# Fitting a nanobody to the toxin ParE1/3/4

The site on the *Variovorax* toxin ParE1/3/4 posed a problem of mixed chemistry. Its helices and loops presented leucine, isoleucine and methionine side chains, which favor being covered, beside a glutamate and backbone groups that need new hydrogen-bond partners when water is displaced. A binder had to accommodate both. Every structure and binding effect described here was predicted by computation rather than measured.

Target sequence: MSVKGAKRFLVRPRAGAQITAAIQYYAVTMQAPSAARGFVDELQSAYELIKRNPDAGSPRLEAELGMPGLRSWRLPKYPYLIVYFRHPDFVDVVDVPHTRTNYLAALINDLGLP

Starting nanobody sequence: QLQLVESGGGLVQAGGSLRLSCTASGRASNMGWFRQGPGKEREFVALINWSGDSTYYADSVKGRFTISRDNAKNTLYLQMNSLKSEDTAVYYCAAREPNSSPRRLFGYWGKGTRVTVSS

Here is the predicted structure of the unmutated complex.
Amino acid sequence: MSVKGAKRFLVRPRAGAQITAAIQYYAVTMQAPSAARGFVDELQSAYELIKRNPDAGSPRLEAELGMPGLRSWRLPKYPYLIVYFRHPDFVDVVDVPHTRTNYLAALINDLGLP
Amino acid sequence: QLQLVESGGGLVQAGGSLRLSCTASGRASNMGWFRQGPGKEREFVALINWSGDSTYYADSVKGRFTISRDNAKNTLYLQMNSLKSEDTAVYYCAAREPNSSPRRLFGYWGKGTRVTVSS
């Protein structure tokens, strides 16, 4: 019999690839490993906040795209957005885009394909 | 079960204009256009919400294409201006009906209309 545990995260392949690319950008391209570590720390902190309260993220994308449960969370010190679905028993991270890109068009493309 | 029928495709010279239409058999919430060029993956072009007050465009078409809709006719439009050879593709209409599954942005697709842009 399982004990009530913390919500788990599912990180979809696209979101995982974006996280890896961001880390490589700071650590390798920018030669700034402390910035890469800071990004990972902020991402982990955001995951803990979202896990405790999945409703804390902005519902703007849910309203714009008509997709129930879609939320977003902006990292405070890095220009990245965590886009996720809140489900009853887990958080489904679908996208972690750079906020200065046309991330909504890319998200629509990813979510709109069969 | 929503049916979507595109029309208005054809041959056009670079720099020219073309207007695509998509007629839906019933009510749809968000509607959009995707395209697939030769040897390429299908890609997003434009999206419009039910009221028409929110529109989104791929970077490759922003400023040249305009999405619009006429809800009285259940019809979606794509005005394509300043066409380029890279706009050559089959254009697909996509629609989300009210109460669609939350896991998919678009549940219904047309069969496509072909646009060929010659230089």

Residues are numbered sequentially along each chain, without an antibody scheme. At the start, the nanobody's framework residues Phe34, Arg42, Phe44 and Leu47 lay against the target's C-terminal segment, while its Tyr57 and Asp59 hydrogen-bonded to target Asn102. Its binding loops, CDR1, CDR2 and CDR3, reached the target stretch from Glu64 to Pro68, and CDR3 also covered the target's tail. Each candidate was made from, and compared with, the best design so far, called the incumbent.

## 1. Arginine 103 to isoleucine and leucine 105 to phenylalanine

Where arginine 103 was changed to isoleucine and leucine 105 to phenylalanine, both in CDR3, predicted affinity fell steeply. Leu105 had nestled among target Leu65, Met67, Ile108, Leu111 and Gly112, with a backbone-to-backbone hydrogen bond to Leu111, whereas Arg103 had no steady partner. The candidate could not be placed reliably on the target. Crowding by the phenyl ring was plausible, but the substitutions were not separated, and neither was kept.

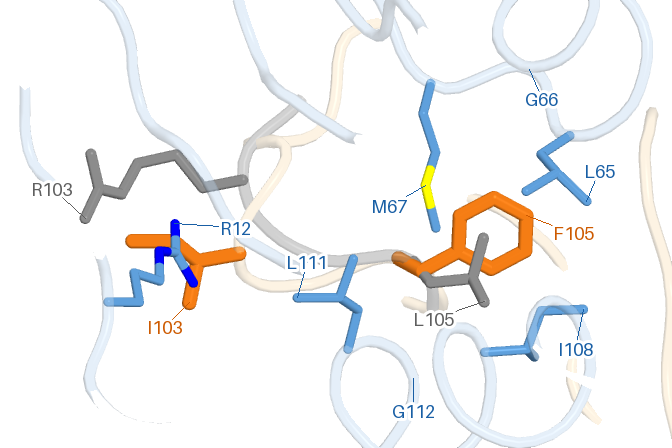
Arginine 103 to isoleucine and leucine 105 to phenylalanine, with old side chains gray, new ones orange, and target residues including Leu65, Met67, Ile108 and Leu111 blue. Dashes in these pictures mark polar contacts in a single prediction; the text follows the consensus of the predictions, so the two can differ.

## 2. Arginine 103 to proline

For this binder, arginine 103 to proline was predicted to be roughly binding-neutral. The proline only grazed target Met67, and the binder's neighboring Pro102 lost its contact with target Pro68. The unengaged arginine apparently contributed little, and proline offered little in return. The starting design remained the incumbent.

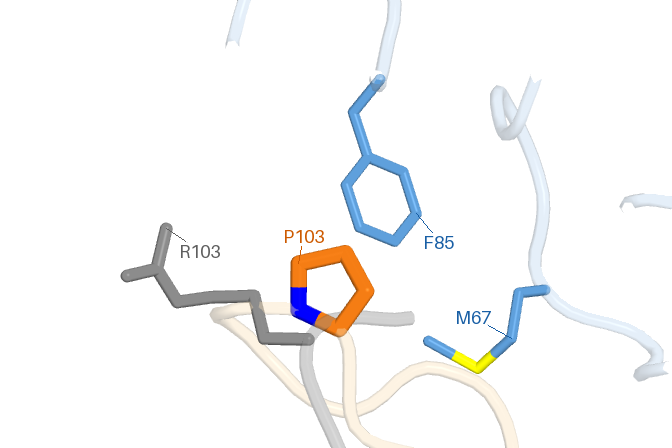
Arginine 103 to proline, with target Met67 and Phe85.

## 3. Tyrosine 56 to histidine and arginine 103 to tyrosine

With tyrosine 56 changed to histidine and arginine 103 to tyrosine, the modelled grip on the target tightened. At the end of CDR2, His56 preserved the hydrogen bond to target Glu64 and the packing against target Leu104 and Ile108, though it no longer leaned on Glu64. Binder Ser54 gained a hydrogen bond to that glutamate, and Tyr103 reached target His87. Either the reorganized polar contacts or the new ring contact could have helped, so neither substitution earned sole credit. Both were carried forward.

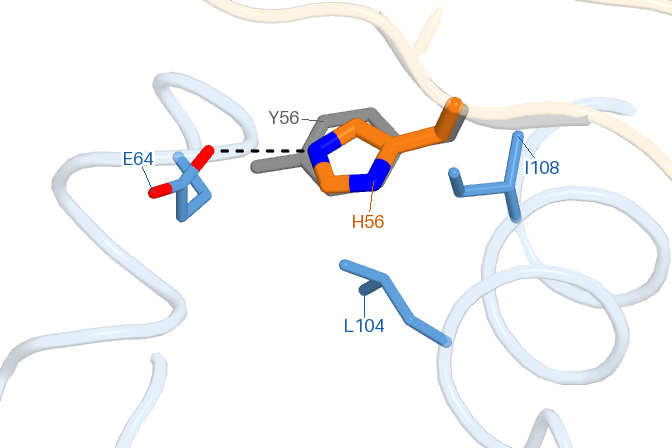
Tyrosine 56 to histidine, with target Glu64, Leu104 and Ile108.

## 4. Arginine 104 to serine

Where arginine 104 became serine, computed affinity slipped. In the incumbent, this CDR3 arginine rested on target Pro114 and hydrogen-bonded to the backbone of Leu113 and Pro114. Serine merely brushed target Met67, and was probably too short to reach the end of the target chain. Arg104 stayed.

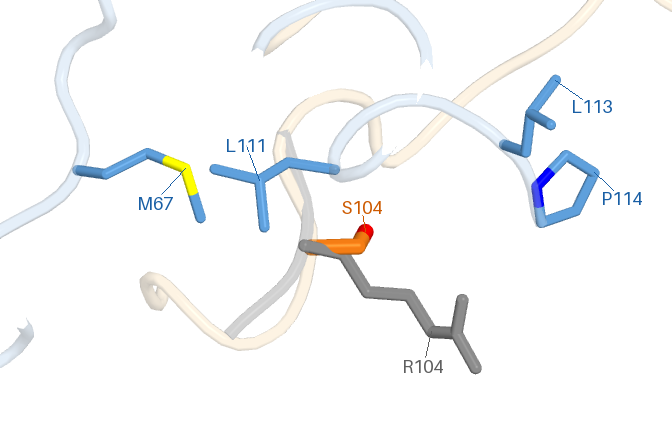
Arginine 104 to serine, with target Met67, Leu111, Leu113 and Pro114.

## 5. Arginine 104 to tyrosine

Arginine 104 to tyrosine was predicted to hinder binding. The ring lay against target Leu113 and Pro114 but did not reproduce the arginine's hydrogen bonds, and binder Trp109 lost contact with Pro114. Taken with the serine result, this suggested that reach alone was insufficient and that arginine's hydrogen-bond donors or charge mattered. The incumbent stood.

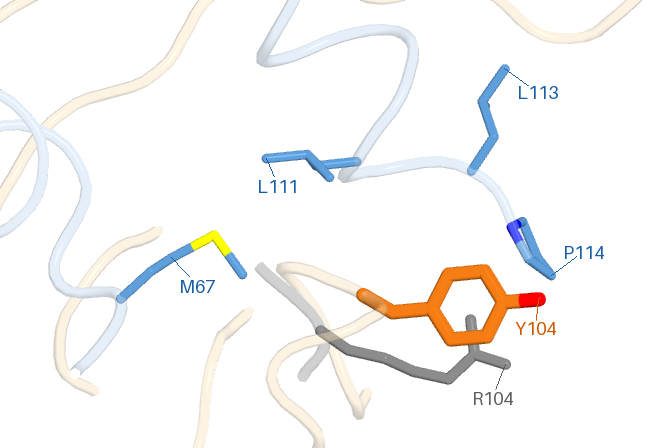
Arginine 104 to tyrosine, with target Met67, Leu111, Leu113 and Pro114.

## 6. Histidine 56 to arginine

The predicted grip of the histidine 56 to arginine variant loosened. Arginine replaced the hydrogen bond to target Glu64 with a salt bridge and still touched target Leu104 and Ile108, while binder Pro102 came away from target Pro68. A salt bridge must repay the cost of dehydrating its charges and ordering a flexible side chain, and this one may not have done so. His56 was retained.

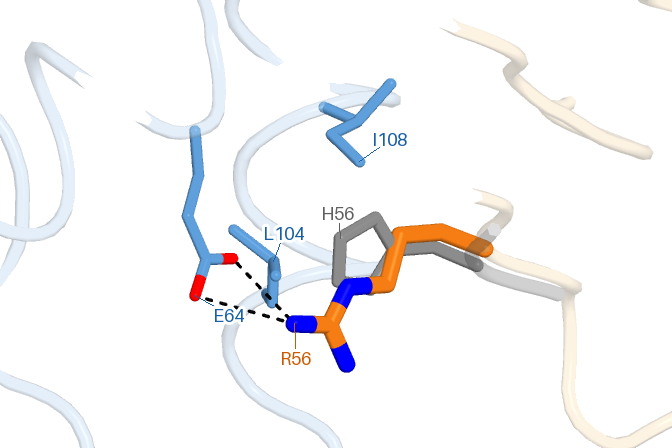
Histidine 56 to arginine, with target Glu64, Leu104 and Ile108.

## 7. Arginine 96 to serine

Where arginine 96, near the start of CDR3, became serine, expected affinity dropped. Arginine had hydrogen-bonded to the backbone of target Gly66 and lain against Met67, but serine found no lasting partner. Elsewhere, binder Ser100 took up a bond to Gly66, binder Pro102 traded target Pro68 for Phe85 and His87, and binder Trp109 left target Gly112. The new contacts apparently did not compensate for the losses, and Arg96 stayed.

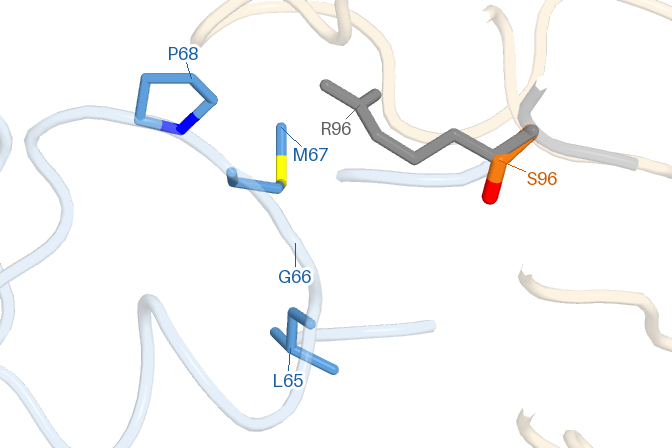
Arginine 96 to serine, with target Leu65, Gly66, Met67 and Pro68.

## 8. Asparagine 30 to histidine

For this binder, asparagine 30 to histidine helped predicted binding. The CDR1 asparagine had hydrogen-bonded to the backbone of target Glu64 and Leu65. Histidine kept the Glu64 bond and packed against Leu65 instead, while binder Arg104 lost its bond to target Leu113. An imidazole ring offers both polar atoms and a flat face, which may have suited this boundary between backbone and hydrophobic surface. This candidate became the incumbent.

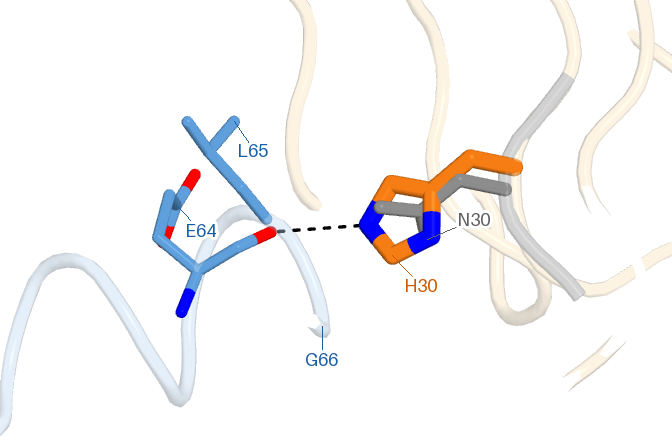
Asparagine 30 to histidine, with target Glu64, Leu65 and Gly66.

## 9. Proline 102 to serine

The computed grip of the proline 102 to serine variant tightened. Proline had only skimmed target Met67, Pro68 and Phe85, and serine skimmed Met67 alone, so the contacts did not explain the gain. Releasing proline's backbone constraint may have let CDR3 settle more comfortably. Ser102 was carried forward.

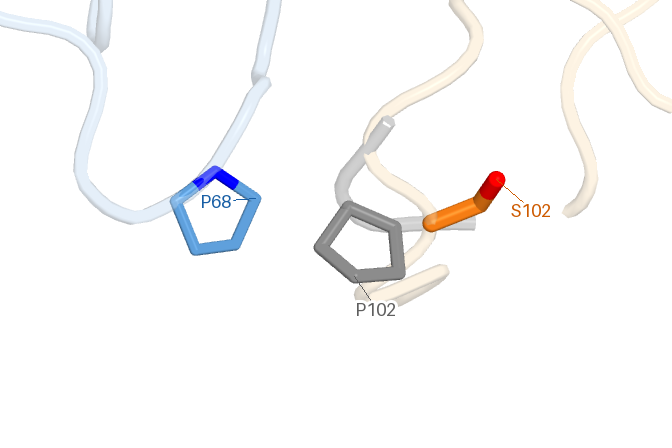
Proline 102 to serine, with target Pro68.

## 10. Arginine 96 to tryptophan

Where arginine 96 became tryptophan, predicted affinity plunged. The indole lay on target Leu65 and Gly66, but the hydrogen bond to the Gly66 backbone disappeared. Binder Leu105 gained packing against target Leu65 and Ile108, while binder His30 and His56 lost theirs against Leu65 and Glu64, respectively. Added bulk seemed a poor exchange for arginine's polar contact, and the substitution was dropped.

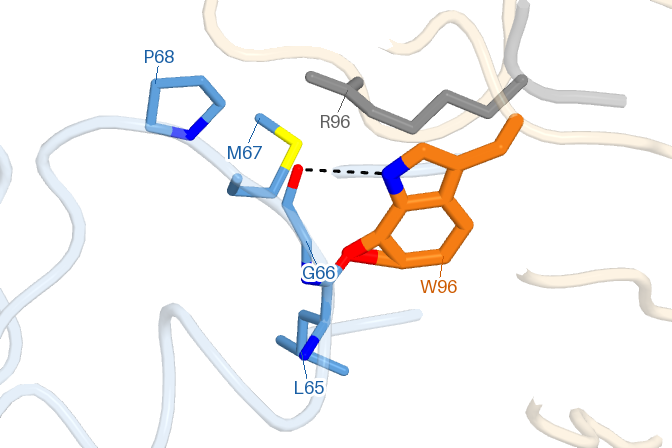
Arginine 96 to tryptophan, with target Leu65, Gly66, Met67 and Pro68.

## 11. Serine 100 to tryptophan

Serine 100 to tryptophan hindered binding in the model. This CDR3 serine had lightly touched target Gly66 and Pro68, whereas tryptophan made no consistent contact, although binder Leu105 gained one with target Ile108. These small changes gave no clear cause, but the large ring may have disturbed the loop. Ser100 remained.

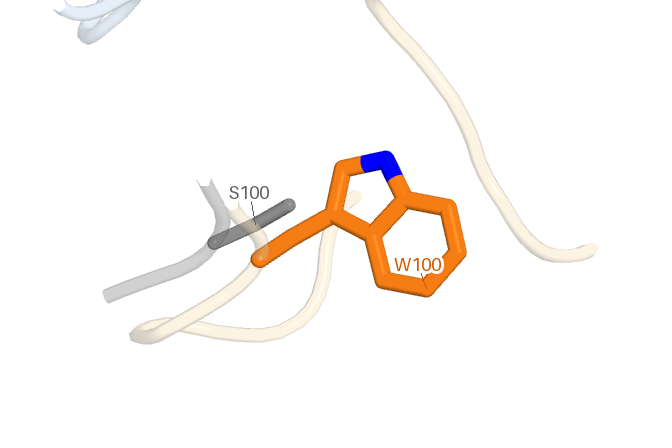
Serine 100 to tryptophan, with no target residue near enough to be drawn.

## 12. Arginine 96 to valine and leucine 105 to tryptophan

With arginine 96 changed to valine and leucine 105 to tryptophan, the predicted grip loosened greatly. Valine lost the hydrogen bond to target Gly66. Trp105 spread across target Leu65, Gly66, Met67, Ile108, Leu111 and Gly112, and bonded to the Leu65 backbone, but gave up leucine's backbone bond to Leu111.

Binder His30 and Leu47 gained contacts, while His56, Tyr103 and Trp109 lost packing against target Ile108, Phe85 and Gly112, respectively. A broader footprint thus did not ensure a better fit, although the damage could not be assigned to either substitution alone. Neither was kept.

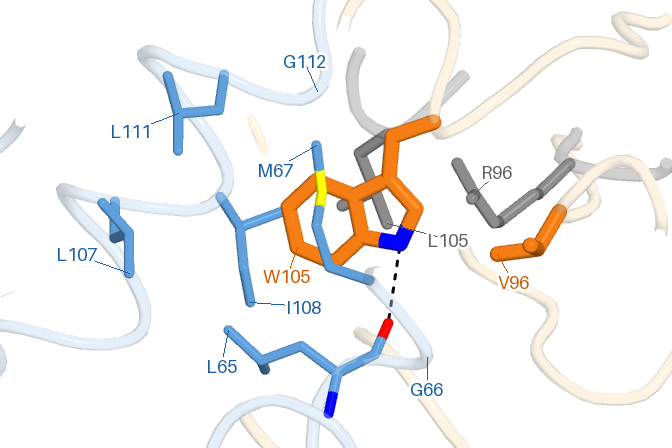
Arginine 96 to valine and leucine 105 to tryptophan, with target residues including Leu65, Gly66, Met67, Ile108 and Leu111.

## 13. Phenylalanine 106 to tyrosine

Where phenylalanine 106 in CDR3 became tyrosine, computed affinity fell sharply. Phenylalanine had rested on target Gly112, whose lack of a side chain lets a ring approach closely. Tyrosine only grazed target Ile108 and Gly112. Binder Tyr103 also lost contact with target Phe85, though binder Leu105 gained one with target Leu65. The added hydroxyl may have found neither room nor a partner, and Phe106 stayed.

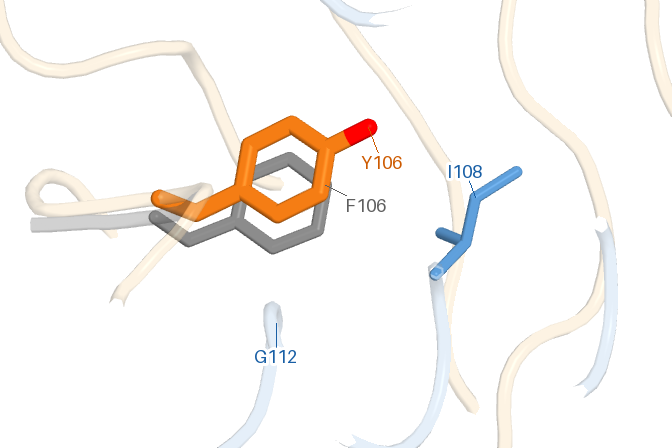
Phenylalanine 106 to tyrosine, with target Ile108 and Gly112.

## 14. Tyrosine 103 to proline

For this binder, tyrosine 103 to proline was predicted to hinder binding. The incumbent's tyrosine packed against target Phe85 and His87 and hydrogen-bonded to His87, while proline made only glancing contact with target Met67, Phe85 and Leu111. Proline had been neutral when it replaced arginine here, which suggested that this loss reflected useful tyrosine contacts more than an intolerance of proline. Tyr103 was retained.

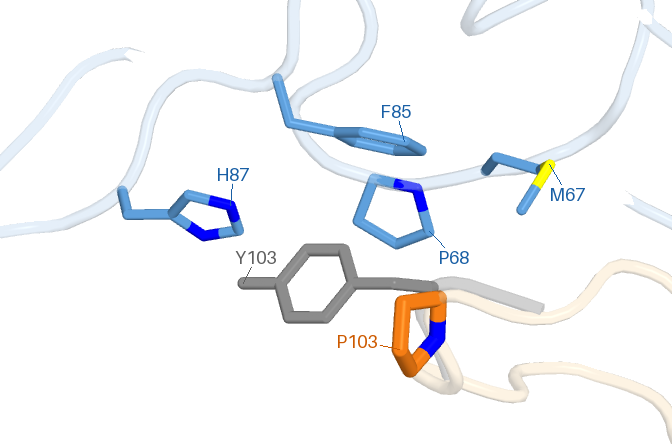
Tyrosine 103 to proline, with target Met67, Pro68, Phe85 and His87.

## 15. Leucine 105 to valine

The modelled grip of the leucine 105 to valine variant loosened severely. Valine still touched target Met67 but lost both the packing and the backbone hydrogen bond with target Leu111, and binder His56 parted from target Ile108. Shorter and branched closer to the main chain, valine probably could not fill the space while holding the backbone in position. The incumbent was unchanged.

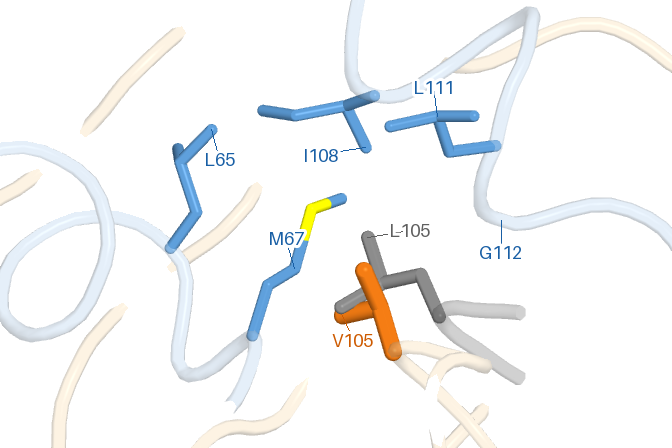
Leucine 105 to valine, with target Leu65, Met67, Ile108, Leu111 and Gly112.

## 16. Serine 54 to isoleucine

Where serine 54 in CDR2 became isoleucine, predicted affinity was essentially preserved. A hydrogen bond to target Glu64 gave way to packing against the same residue, and binder Leu105 gained contacts with target Leu65 and Ile108. The gains and the loss may have balanced, especially as binder His56 still bonded to the glutamate. The substitution was not adopted.

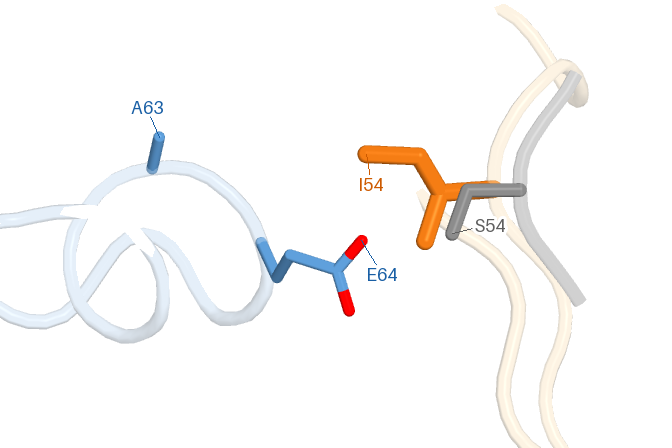
Serine 54 to isoleucine, with target Ala63 and Glu64.

## The final design and what this target wanted

The best design was candidate 9, which combined asparagine 30 to histidine, tyrosine 56 to histidine, proline 102 to serine and arginine 103 to tyrosine. It was predicted to bind far better than the starting nanobody, and its interface was modelled with confidence.

Final nanobody sequence: QLQLVESGGGLVQAGGSLRLSCTASGRASHMGWFRQGPGKEREFVALINWSGDSTHYADSVKGRFTISRDNAKNTLYLQMNSLKSEDTAVYYCAAREPNSSSYRLFGYWGKGTRVTVSS

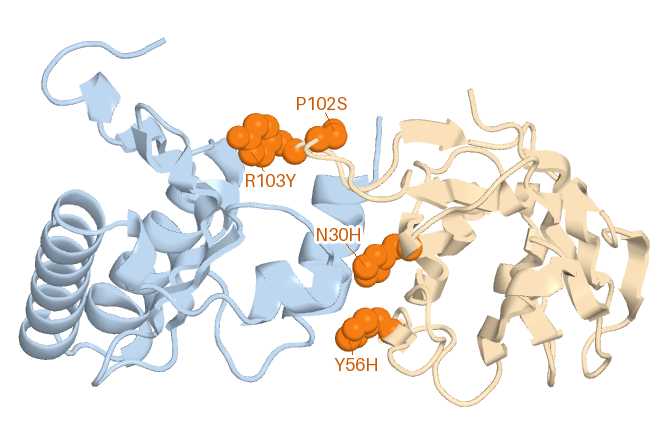
The whole final complex, with the target pale blue, the binder pale orange, and side chains that differ from the start as orange spheres.

The predictions favored a closely fitted hydrophobic center, with binder Leu105 against target Met67 and Leu111, its backbone bonded to Leu111, and binder Phe106 on target Gly112. The binder's Phe34, Arg42, Phe44, Leu47, Tyr57, Asp59 and Trp109 also engaged the target's C-terminal region, but were never varied.

Around that center, the predictions favored side chains that combined shape with hydrogen bonding. These were histidines at binder positions 30 and 56 beside target Glu64, a tyrosine at 103 against target Phe85 and His87, and arginines at 96 and 104 reaching the target's Gly66 backbone and terminal Pro114. Serine suited binder positions 100 and 102, while 54 accepted serine or isoleucine. The changes to avoid, on these predictions, were resizing the binder's Leu105, adding a hydroxyl to its Phe106, placing arginine at 56 or tryptophan at 100, and trading the arginines at 96 and 104 for short side chains or aromatic bulk.